The target is a DUF4440 domain-containing protein from Rhodobacterales: MTTEDTLWATEELFWTQGADSARAMTAKGAVFVFPYPVGILQGDRIWREDLVAQRWRSVEFSERCDSRERNIAVLAYRASALREGEPGYEAYCTSSYLNDDGTWLRIMHQQTPLTGSHPS

The starting binder is a nanobody (VHH) of 120 residues: QVQLVESGGGLVQAGGSLRLSCAASGSIDIILIMGWYRQAPGKQREVVATSTFLGRTKYADSVKGRFTISRDNDKNTVDLQMNNLKPEDTADYYCRAEILLPGKPLKAYWGQGTQVTVSS

Predicted starting complex, target first:
Amino acid sequence: MTTEDTLWATEELFWTQGADSARAMTAKGAVFVFPYPVGILQGDRIWREDLVAQRWRSVEFSERCDSRERNIAVLAYRASALREGEPGYEAYCTSSYLNDDGTWLRIMHQQTPLTGSHPS
Amino acid sequence: QVQLVESGGGLVQAGGSLRLSCAASGSIDIILIMGWYRQAPGKQREVVATSTFLGRTKYADSVKGRFTISRDNDKNTVDLQMNNLKPEDTADYYCRAEILLPGKPLKAYWGQGTQVTVSS
């Protein structure tokens, strides 16, 4: 099992599991960038209950790309996610991980939706 | 406090089948990856098959099409169905799991191993 395999499995759980497990694998000072109107969050604000109450039922990752330099790893991917009562969500995403004394923790996550804008 | 308990090893004729099972016990938040590794005498330990929490699997090239990994997230078990066994599959087989315990960083755990011997 490679470090990359572990980080990809960690990223999948980030989308589908409850906040406690995601938070345990995220640095305390991490920065997340969500689409408007949520925007930029740091630290404890990432784990606000109104943001983490609804988890995705399933996620599929495609166009996967990973890069590793010493103690920094970056995952980039296209996410296709589903949850009850909602249309599917598509986004290009990144997460960066830092190895701190043998433990990989997410330090950054960003989502860029693939939603096209069309006048009605 | 985490234990990985393996079962199912033994002696089998070439062309035969065997099923290994591994159960994880303890106060576990989540098991990220479970899988099987093997080590033949005089050789390095190698990955055989792994399964993530969401069911994504990987196999060593030497076992593809013959071995099937399956995982039960409710029971915290992983099984390896080994079909069409060959003498070169003879090895000690080890269960490995990457486990998140409450309040602890992600860590890998190993079972004690079970011997598989395939006779001609």
């Amino acid at each position: 099992m490679t470090t990359e395999d572990t980080l990809w499995a960690t990223e999948e759980l980030f989308w589908t599991q409850g906040a406690d497990s995601a938070r345990a694998m995220t640095a305390k000072g991490a920065v997340f960038v969500f689409p408007y109107p949520v925007g930029i969050l740091q630290g404890d604000r990432i784990w606000r209950e109104d943001l983490v109450a609804q988890r995705w039922r399933s996620v599929e990752f495609s166009e996967r790309c990973d890069s590793r330099e010493r103690n920094i790893a970056v995952l980039a991917y296209r996410a296709s996610a589903l949850r009850e009562g909602e249309p599917g969500y598509e986004a290009y995403c990144t997460s960066s991980y830092l190895n701190d004394d043998g433990t990989w923790l997410r330090i950054m996550h960003q989502q860029t939706p693939l939603t096209g804008s069309h006048p009605s | 406090q985490v234990q990985l308990v393996e079962s199912g090893g033994g002696l089998v004729q070439a062309g035969g089948s065997l099923r290994l099972s591994c159960a994880a016990s303890g106060s576990i938040d989540i098991i990220l990856i479970m899988g099987w590794y093997r080590q033949a005498p005089g050789k390095q330990r190698e990955v055989v098959a792994t399964s993530t929490f969401l069911g994504r699997t990987k196999y060593a090239d030497s076992v593809k099409g013959r071995f099937t990994i399956s995982r039960d997230n409710d029971k915290n078990t992983v099984d390896l169905q080994m079909n069409n066994l060959k003498p070169e599959d003879t090895a000690d087989y080890y269960c490995r799991a990457e486990i998140l315990l409450p309040g602890k960083p992600l860590k890998a755990y190993w079972g004690q191993g079970t011997q598989v011997t395939v006779s001609s």

The site is mostly helical, centered on the target's stretch from Asp5 to Thr16. In the binder's CDR1, Ile30, Leu32 and Ile33 together cover target Met1, Thr6, Ala9, Thr10, Leu13 and Gln17. CDR2 adds packing and two salt bridges, from Arg56 to target Glu12 and from Lys58 to target Asp5. CDR3 reaches target Thr6, Ser21, Ala24 and Thr103. Numbering is sequential along each chain, with no antibody scheme applied.

All structures and shifts in binding here are computed, not measured. Each step makes a change to the best design so far, which I call the template.

## Step 1: Leu106→Lys

The prediction places Leu106→Lys below the template. Leu106, in CDR3, only grazes target Thr6 and Thr10, so there seems little to lose, yet the lysine variant has no reliable modelled pose. A charge may be unwelcome at this edge, or the leucine may support its own loop, but such faint contacts don't explain the result. Leu106 stays.

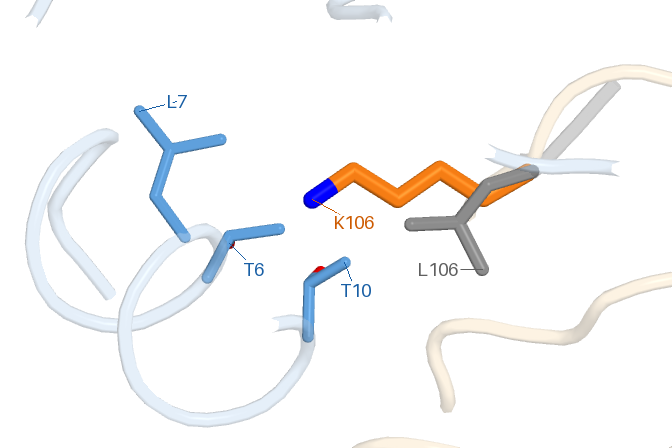
Leu106→Lys laid onto the template's pose near target Thr6, Leu7 and Thr10, with the old side chain gray, the new one orange and target residues blue. Dashes in these pictures mark polar contacts in a single prediction; the text follows the consensus of the predictions, so the two can differ.

## Step 2: Pro105→Val

Pro105→Val is predicted to underperform the template. This CDR3 proline rests against target Thr103, and with valine the binder can't be placed with confidence. Valine is similar in size but lacks the ring that restrains the backbone, so loop shape may be what suffers.

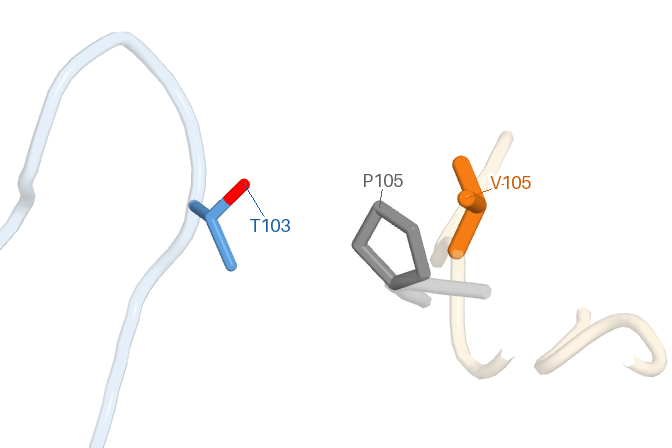
Pro105→Val beside target Thr103.

## Step 3: Pro105→Leu

Think of Pro105→Leu as a downgrade to predicted binding. Leucine offers more nonpolar surface than proline for meeting target Thr103, but again no trustworthy pose emerges. With two aliphatic replacements falling short, I infer that proline's geometry matters more than added bulk. The template keeps Pro105.

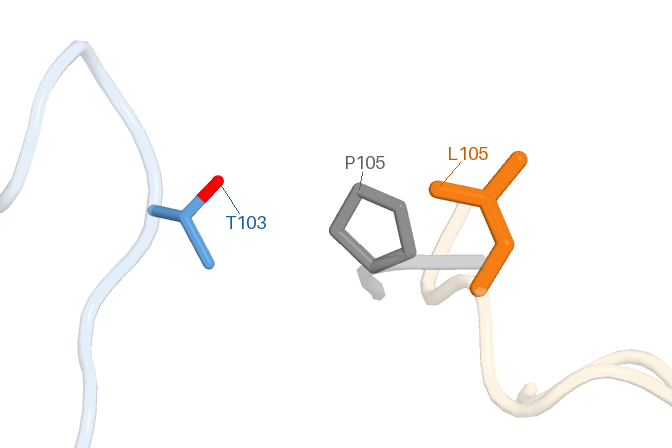
Pro105→Leu beside target Thr103.

## Step 4: Leu106→Gln

The variant assessed here is Leu106→Gln, and its computed binding is weaker than the template's. Leucine's glancing contact with target Thr6 and Thr10 gives way to an uncertain pose. Glutamine is neutral, so charge alone can't account for both results at this position. Loss of hydrophobic character would fit both.

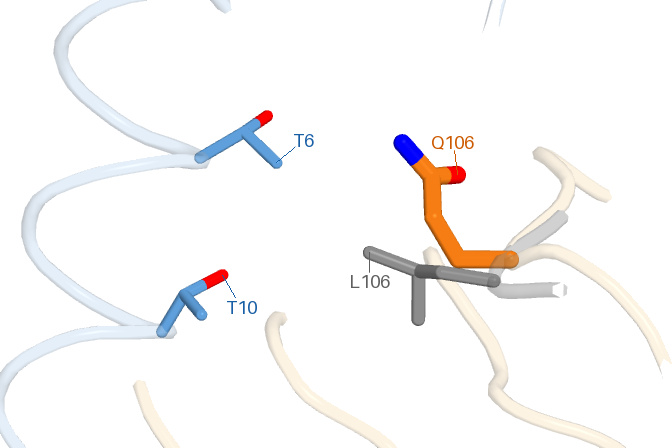
Leu106→Gln with target Thr6 and Thr10.

## Step 5: Ile33→Val

Modelling Ile33→Val against the target puts it below the template. Ile33, in CDR1, lies against target Met1 and Ala9. Valine keeps the branched shape and is only one carbon smaller, yet the variant finds no convincing placement. The extra reach of isoleucine may be needed to fill this space, and it remains in the template.

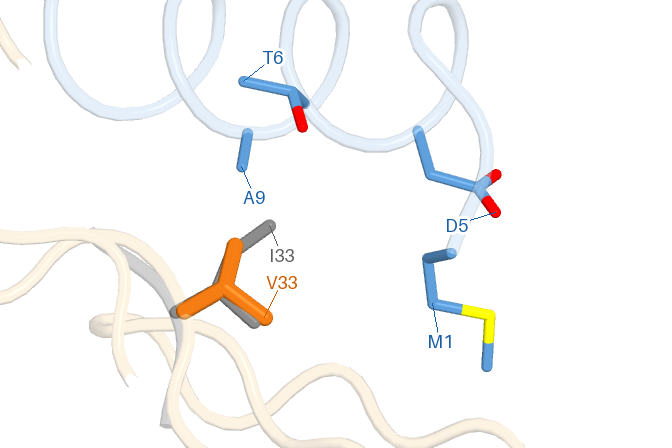
Ile33→Val among target Met1, Asp5, Thr6 and Ala9.

## Step 6: Thr50→Asn

Thr50→Asn roughly matches the template in predicted binding. The CDR2 threonine touches target Met1, and asparagine does the same. Both are fairly small and polar, and this contact apparently accepts either. With no clear gain, Thr50 is retained.

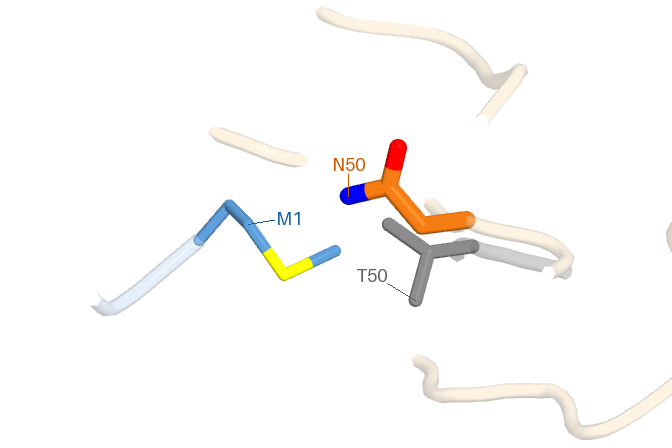
Thr50→Asn next to target Met1.

## Step 7: Leu32→Phe

Read Leu32→Phe as a setback for modelled binding. Leu32 sits in the middle of the site, against target Thr6, Ala9, Thr10 and Leu13, which line one face of a helix. The phenylalanine variant yields no dependable pose. A rigid aromatic ring is plausibly too bulky for a position so close to the helix.

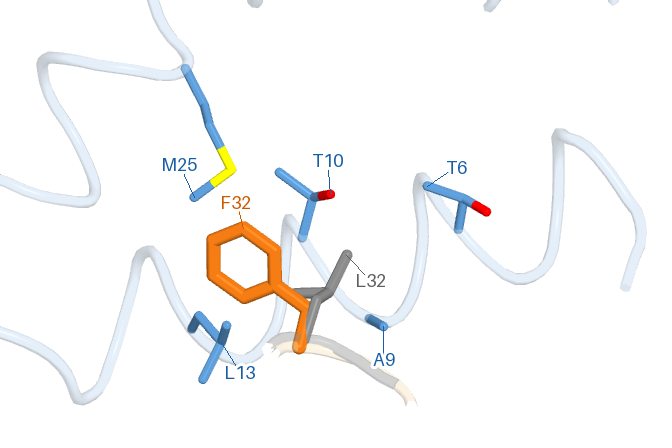
Leu32→Phe laid onto the template's pose, with target Thr6, Ala9, Thr10, Leu13 and Met25.

## Step 8: Asp29→Ser

Here the variant is Asp29→Ser, and its predicted binding is stronger than the template's. Neither residue at this CDR1 position holds a steady contact with the target, so the contacts don't explain the gain. Removing a negative charge might help near a site with several acidic residues, or serine might suit the loop better. Ser29 goes into the template.

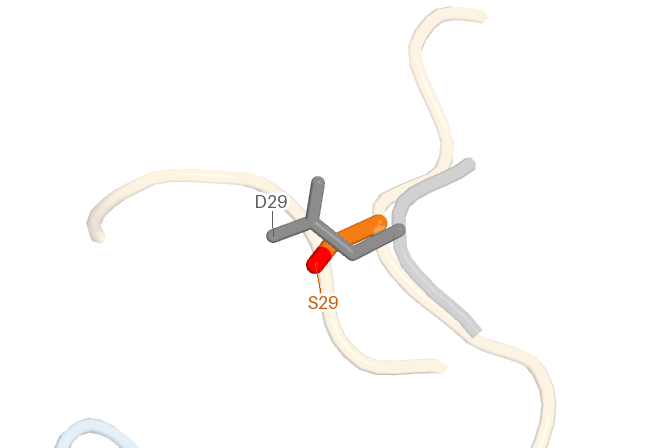
Asp29→Ser, with no target residue close enough to be drawn.

## Step 9: Leu32→Asn

The prediction places Leu32→Asn far above the template. In the current template, leucine leans on target Thr6, Ala9 and Leu13. Asparagine keeps the packing against Ala9 and Leu13 while adding hydrogen bonds to the target's Thr6 backbone and to Thr10. Next door, binder Ile33 gains contact with target Asp5.

The likely reason is that asparagine has roughly leucine's shape but ends in an amide, which can donate and accept hydrogen bonds. A spot occupied by a hydrophobic residue can still have polar partners within reach. Asn32 is carried forward with Ser29.

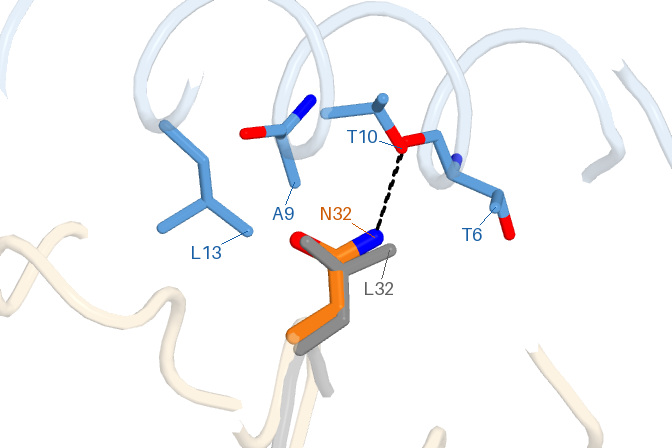
Leu32→Asn against target Thr6, Ala9, Thr10 and Leu13.

## Step 10: Ile33→Thr

Ile33→Thr is computed to underperform the template by a wide margin. Isoleucine contacts target Met1, Asp5 and Ala9, whereas the smaller, more polar threonine keeps only Met1. Binder Asn32 also loses its hydrogen bond to the backbone of target Thr6. This suggests that Ile33 both fills space and helps position its neighbor, so a shorter side chain costs twice.

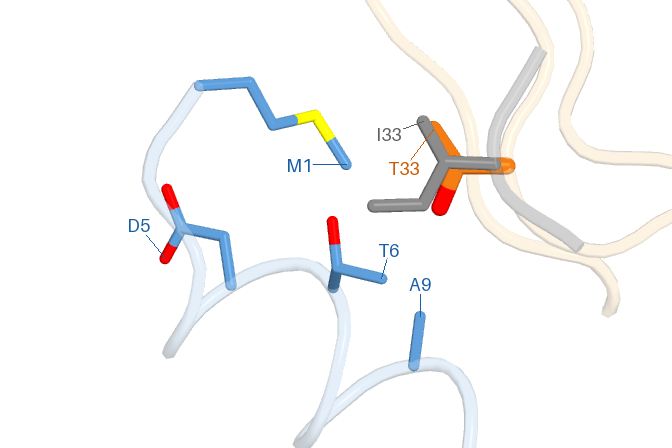
Ile33→Thr with target Met1, Asp5, Thr6 and Ala9.

## Step 11: Glu98→Thr

Think of Glu98→Thr as a large downgrade to expected binding. Glu98, in CDR3, lies against target Thr6 and hydrogen-bonds to it, while threonine hardly reaches that residue. Binder Arg96 picks up a contact with target Met1, which doesn't make up the difference. Threonine can form hydrogen bonds too, but it is probably too short to make this one. Glu98 stays.

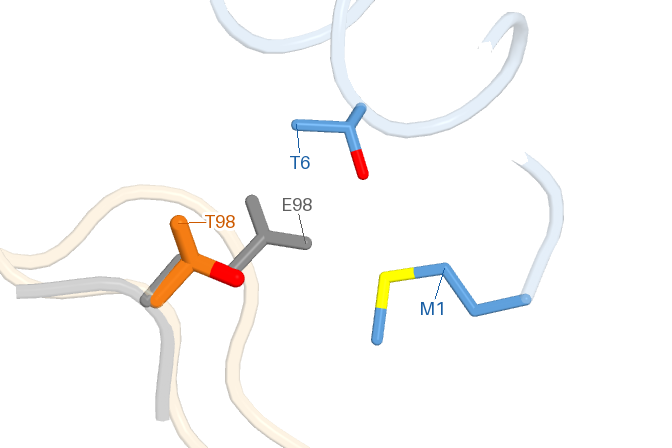
Glu98→Thr near target Met1 and Thr6.

## Step 12: Ile33→Tyr

For the Ile33→Tyr variant, modelled binding is far weaker than the template's. Tyrosine keeps isoleucine's contacts with target Met1, Asp5 and Ala9 and even adds Thr6, so lost contacts aren't the explanation. The ring may fit awkwardly or bury its hydroxyl without a partner. Taken with valine and threonine, it points to a narrow preference for isoleucine's size and nonpolar character.

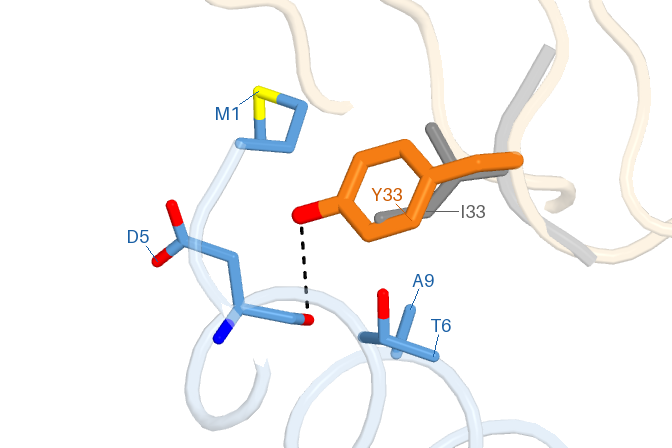
Ile33→Tyr among target Met1, Asp5, Thr6 and Ala9.

## Step 13: Lys58→Tyr

Modelling puts Lys58→Tyr below the template. The CDR2 lysine forms a salt bridge with target Asp5, and tyrosine makes no lasting contact in its place. Binder Arg56 also loses a hydrogen bond to the backbone of target Val59. A flexible, positive side chain seems better suited to this acidic spot than a neutral ring, and Lys58 is kept.

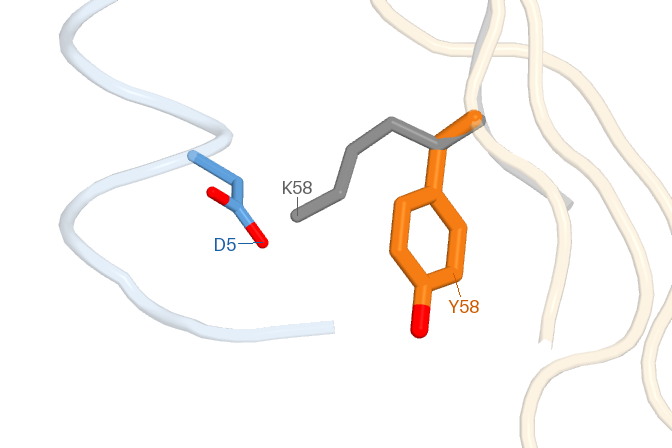
Lys58→Tyr beside target Asp5.

## Step 14: Leu54→Pro

Leu54→Pro falls far short of the template in predicted binding. Leu54, in CDR2, nestles against target Glu12 and Thr16, and the proline variant has no well-defined pose. Proline shortens the side chain's reach, removes the backbone NH and restricts the loop's angles. Any of these could be responsible, even though the same residue is favored at binder position 105.

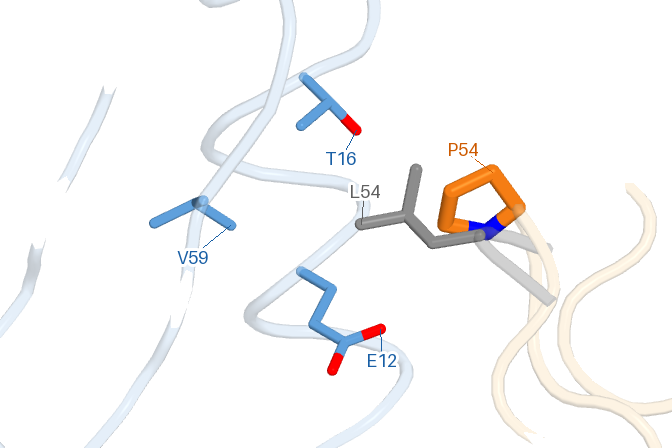
Leu54→Pro laid onto the template's pose, with target Glu12, Thr16 and Val59.

## Step 15: Phe53→Leu

Count Phe53→Leu as a loss for computed binding. Both side chains at this CDR2 position touch target Leu13 and Gln17, so the partners alone don't explain the difference. The broad, flat ring presumably covers them more fully than leucine can. Phe53 remains.

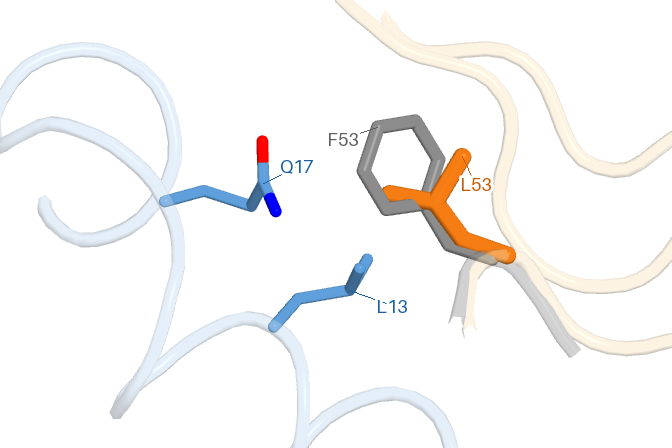
Phe53→Leu against target Leu13 and Gln17.

## Step 16: Ile30→Val

The variant assessed here is Ile30→Val, and it is predicted to bind more strongly than the template. Ile30, in CDR1, touches target Leu13 and Gln17, while valine keeps only Leu13. Meanwhile binder Asn32 gains a hydrogen bond to the backbone of target Thr10. My reading is that the smaller side chain lets the loop settle better on the helix, trading peripheral packing for a central hydrogen bond. Val30 joins the template.

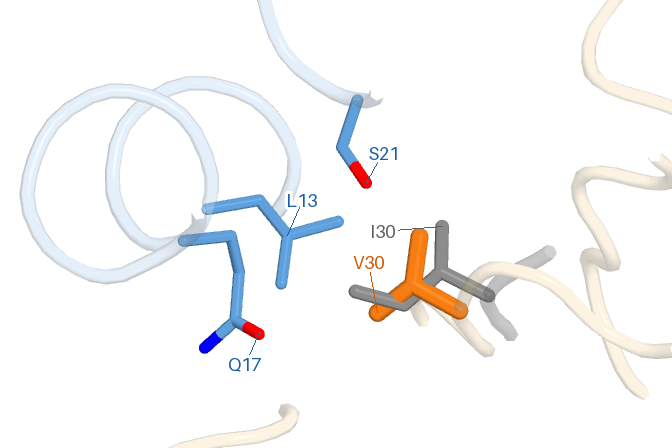
Ile30→Val with target Leu13, Gln17 and Ser21.

## Step 17: Asn32→Asp

The prediction places Asn32→Asp far below the template. Asparagine hydrogen-bonds to target Thr10 and to the backbones of Thr6 and Thr10, and rests on Ala9 and Leu13. With aspartate the binder adopts a different pose, in which this residue keeps only Leu13 and bonds to target Gln17 and Ser21 instead.

The two side chains are nearly the same shape, but a charged carboxylate can't donate hydrogen bonds to backbone carbonyls and is costly to bury. That probably explains why the original arrangement is lost. Asn32 stays.

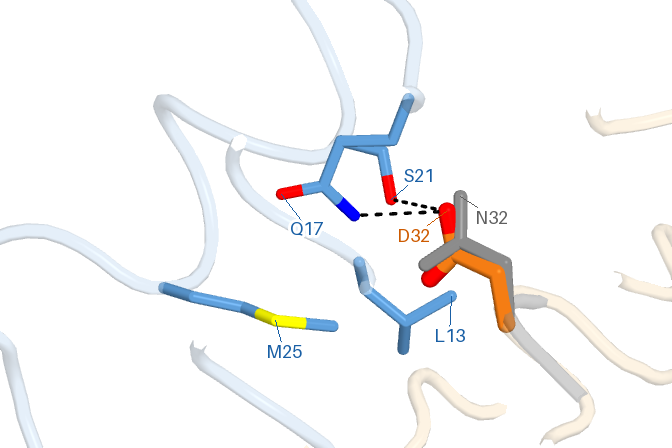
Asn32→Asp with the old binder laid onto the new pose, showing target Leu13, Gln17, Ser21 and Met25.

## The resulting design

The best design is Asp29→Ser/Ile30→Val/Leu32→Asn, which has a confidently modelled interface and is predicted to bind far better than the starting nanobody.

Its sequence is: QVQLVESGGGLVQAGGSLRLSCAASGSISVINIMGWYRQAPGKQREVVATSTFLGRTKYADSVKGRFTISRDNDKNTVDLQMNNLKPEDTADYYCRAEILLPGKPLKAYWGQGTQVTVSS

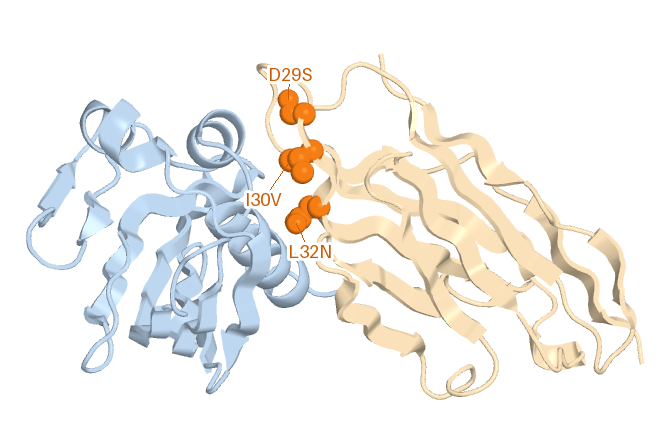
The whole final complex, with the target pale blue, the binder pale orange and the side chains that differ from the start as orange spheres.

Against this target, the predictions favor a compact, neutral hydrogen-bond donor at binder position 32, where asparagine engages target Thr6 and Thr10. Around it they favor closely sized aliphatic residues, with Ile33 against target Met1, Asp5 and Ala9, and Val30 against target Leu13. Serine is preferred to aspartate at binder position 29, despite having no steady contact.

In CDR2, they favor an aromatic Phe53 over target Leu13 and Gln17, Leu54 against target Glu12 and Thr16, and a positive Lys58 facing target Asp5. Binder Arg56 forms modelled salt bridges with target Glu12 and Glu60, though no change tests it, and binder position 50 accepts threonine or asparagine. In CDR3, they favor the long Glu98 reaching target Thr6, along with Pro105 and a hydrophobic Leu106.

On the binder, the predictions argue against a bulky ring or negative charge at 32, smaller or aromatic residues at 33, proline at 54, aliphatic replacements at 105, polar ones at 106, and giving up the polar contacts of Lys58 and Glu98.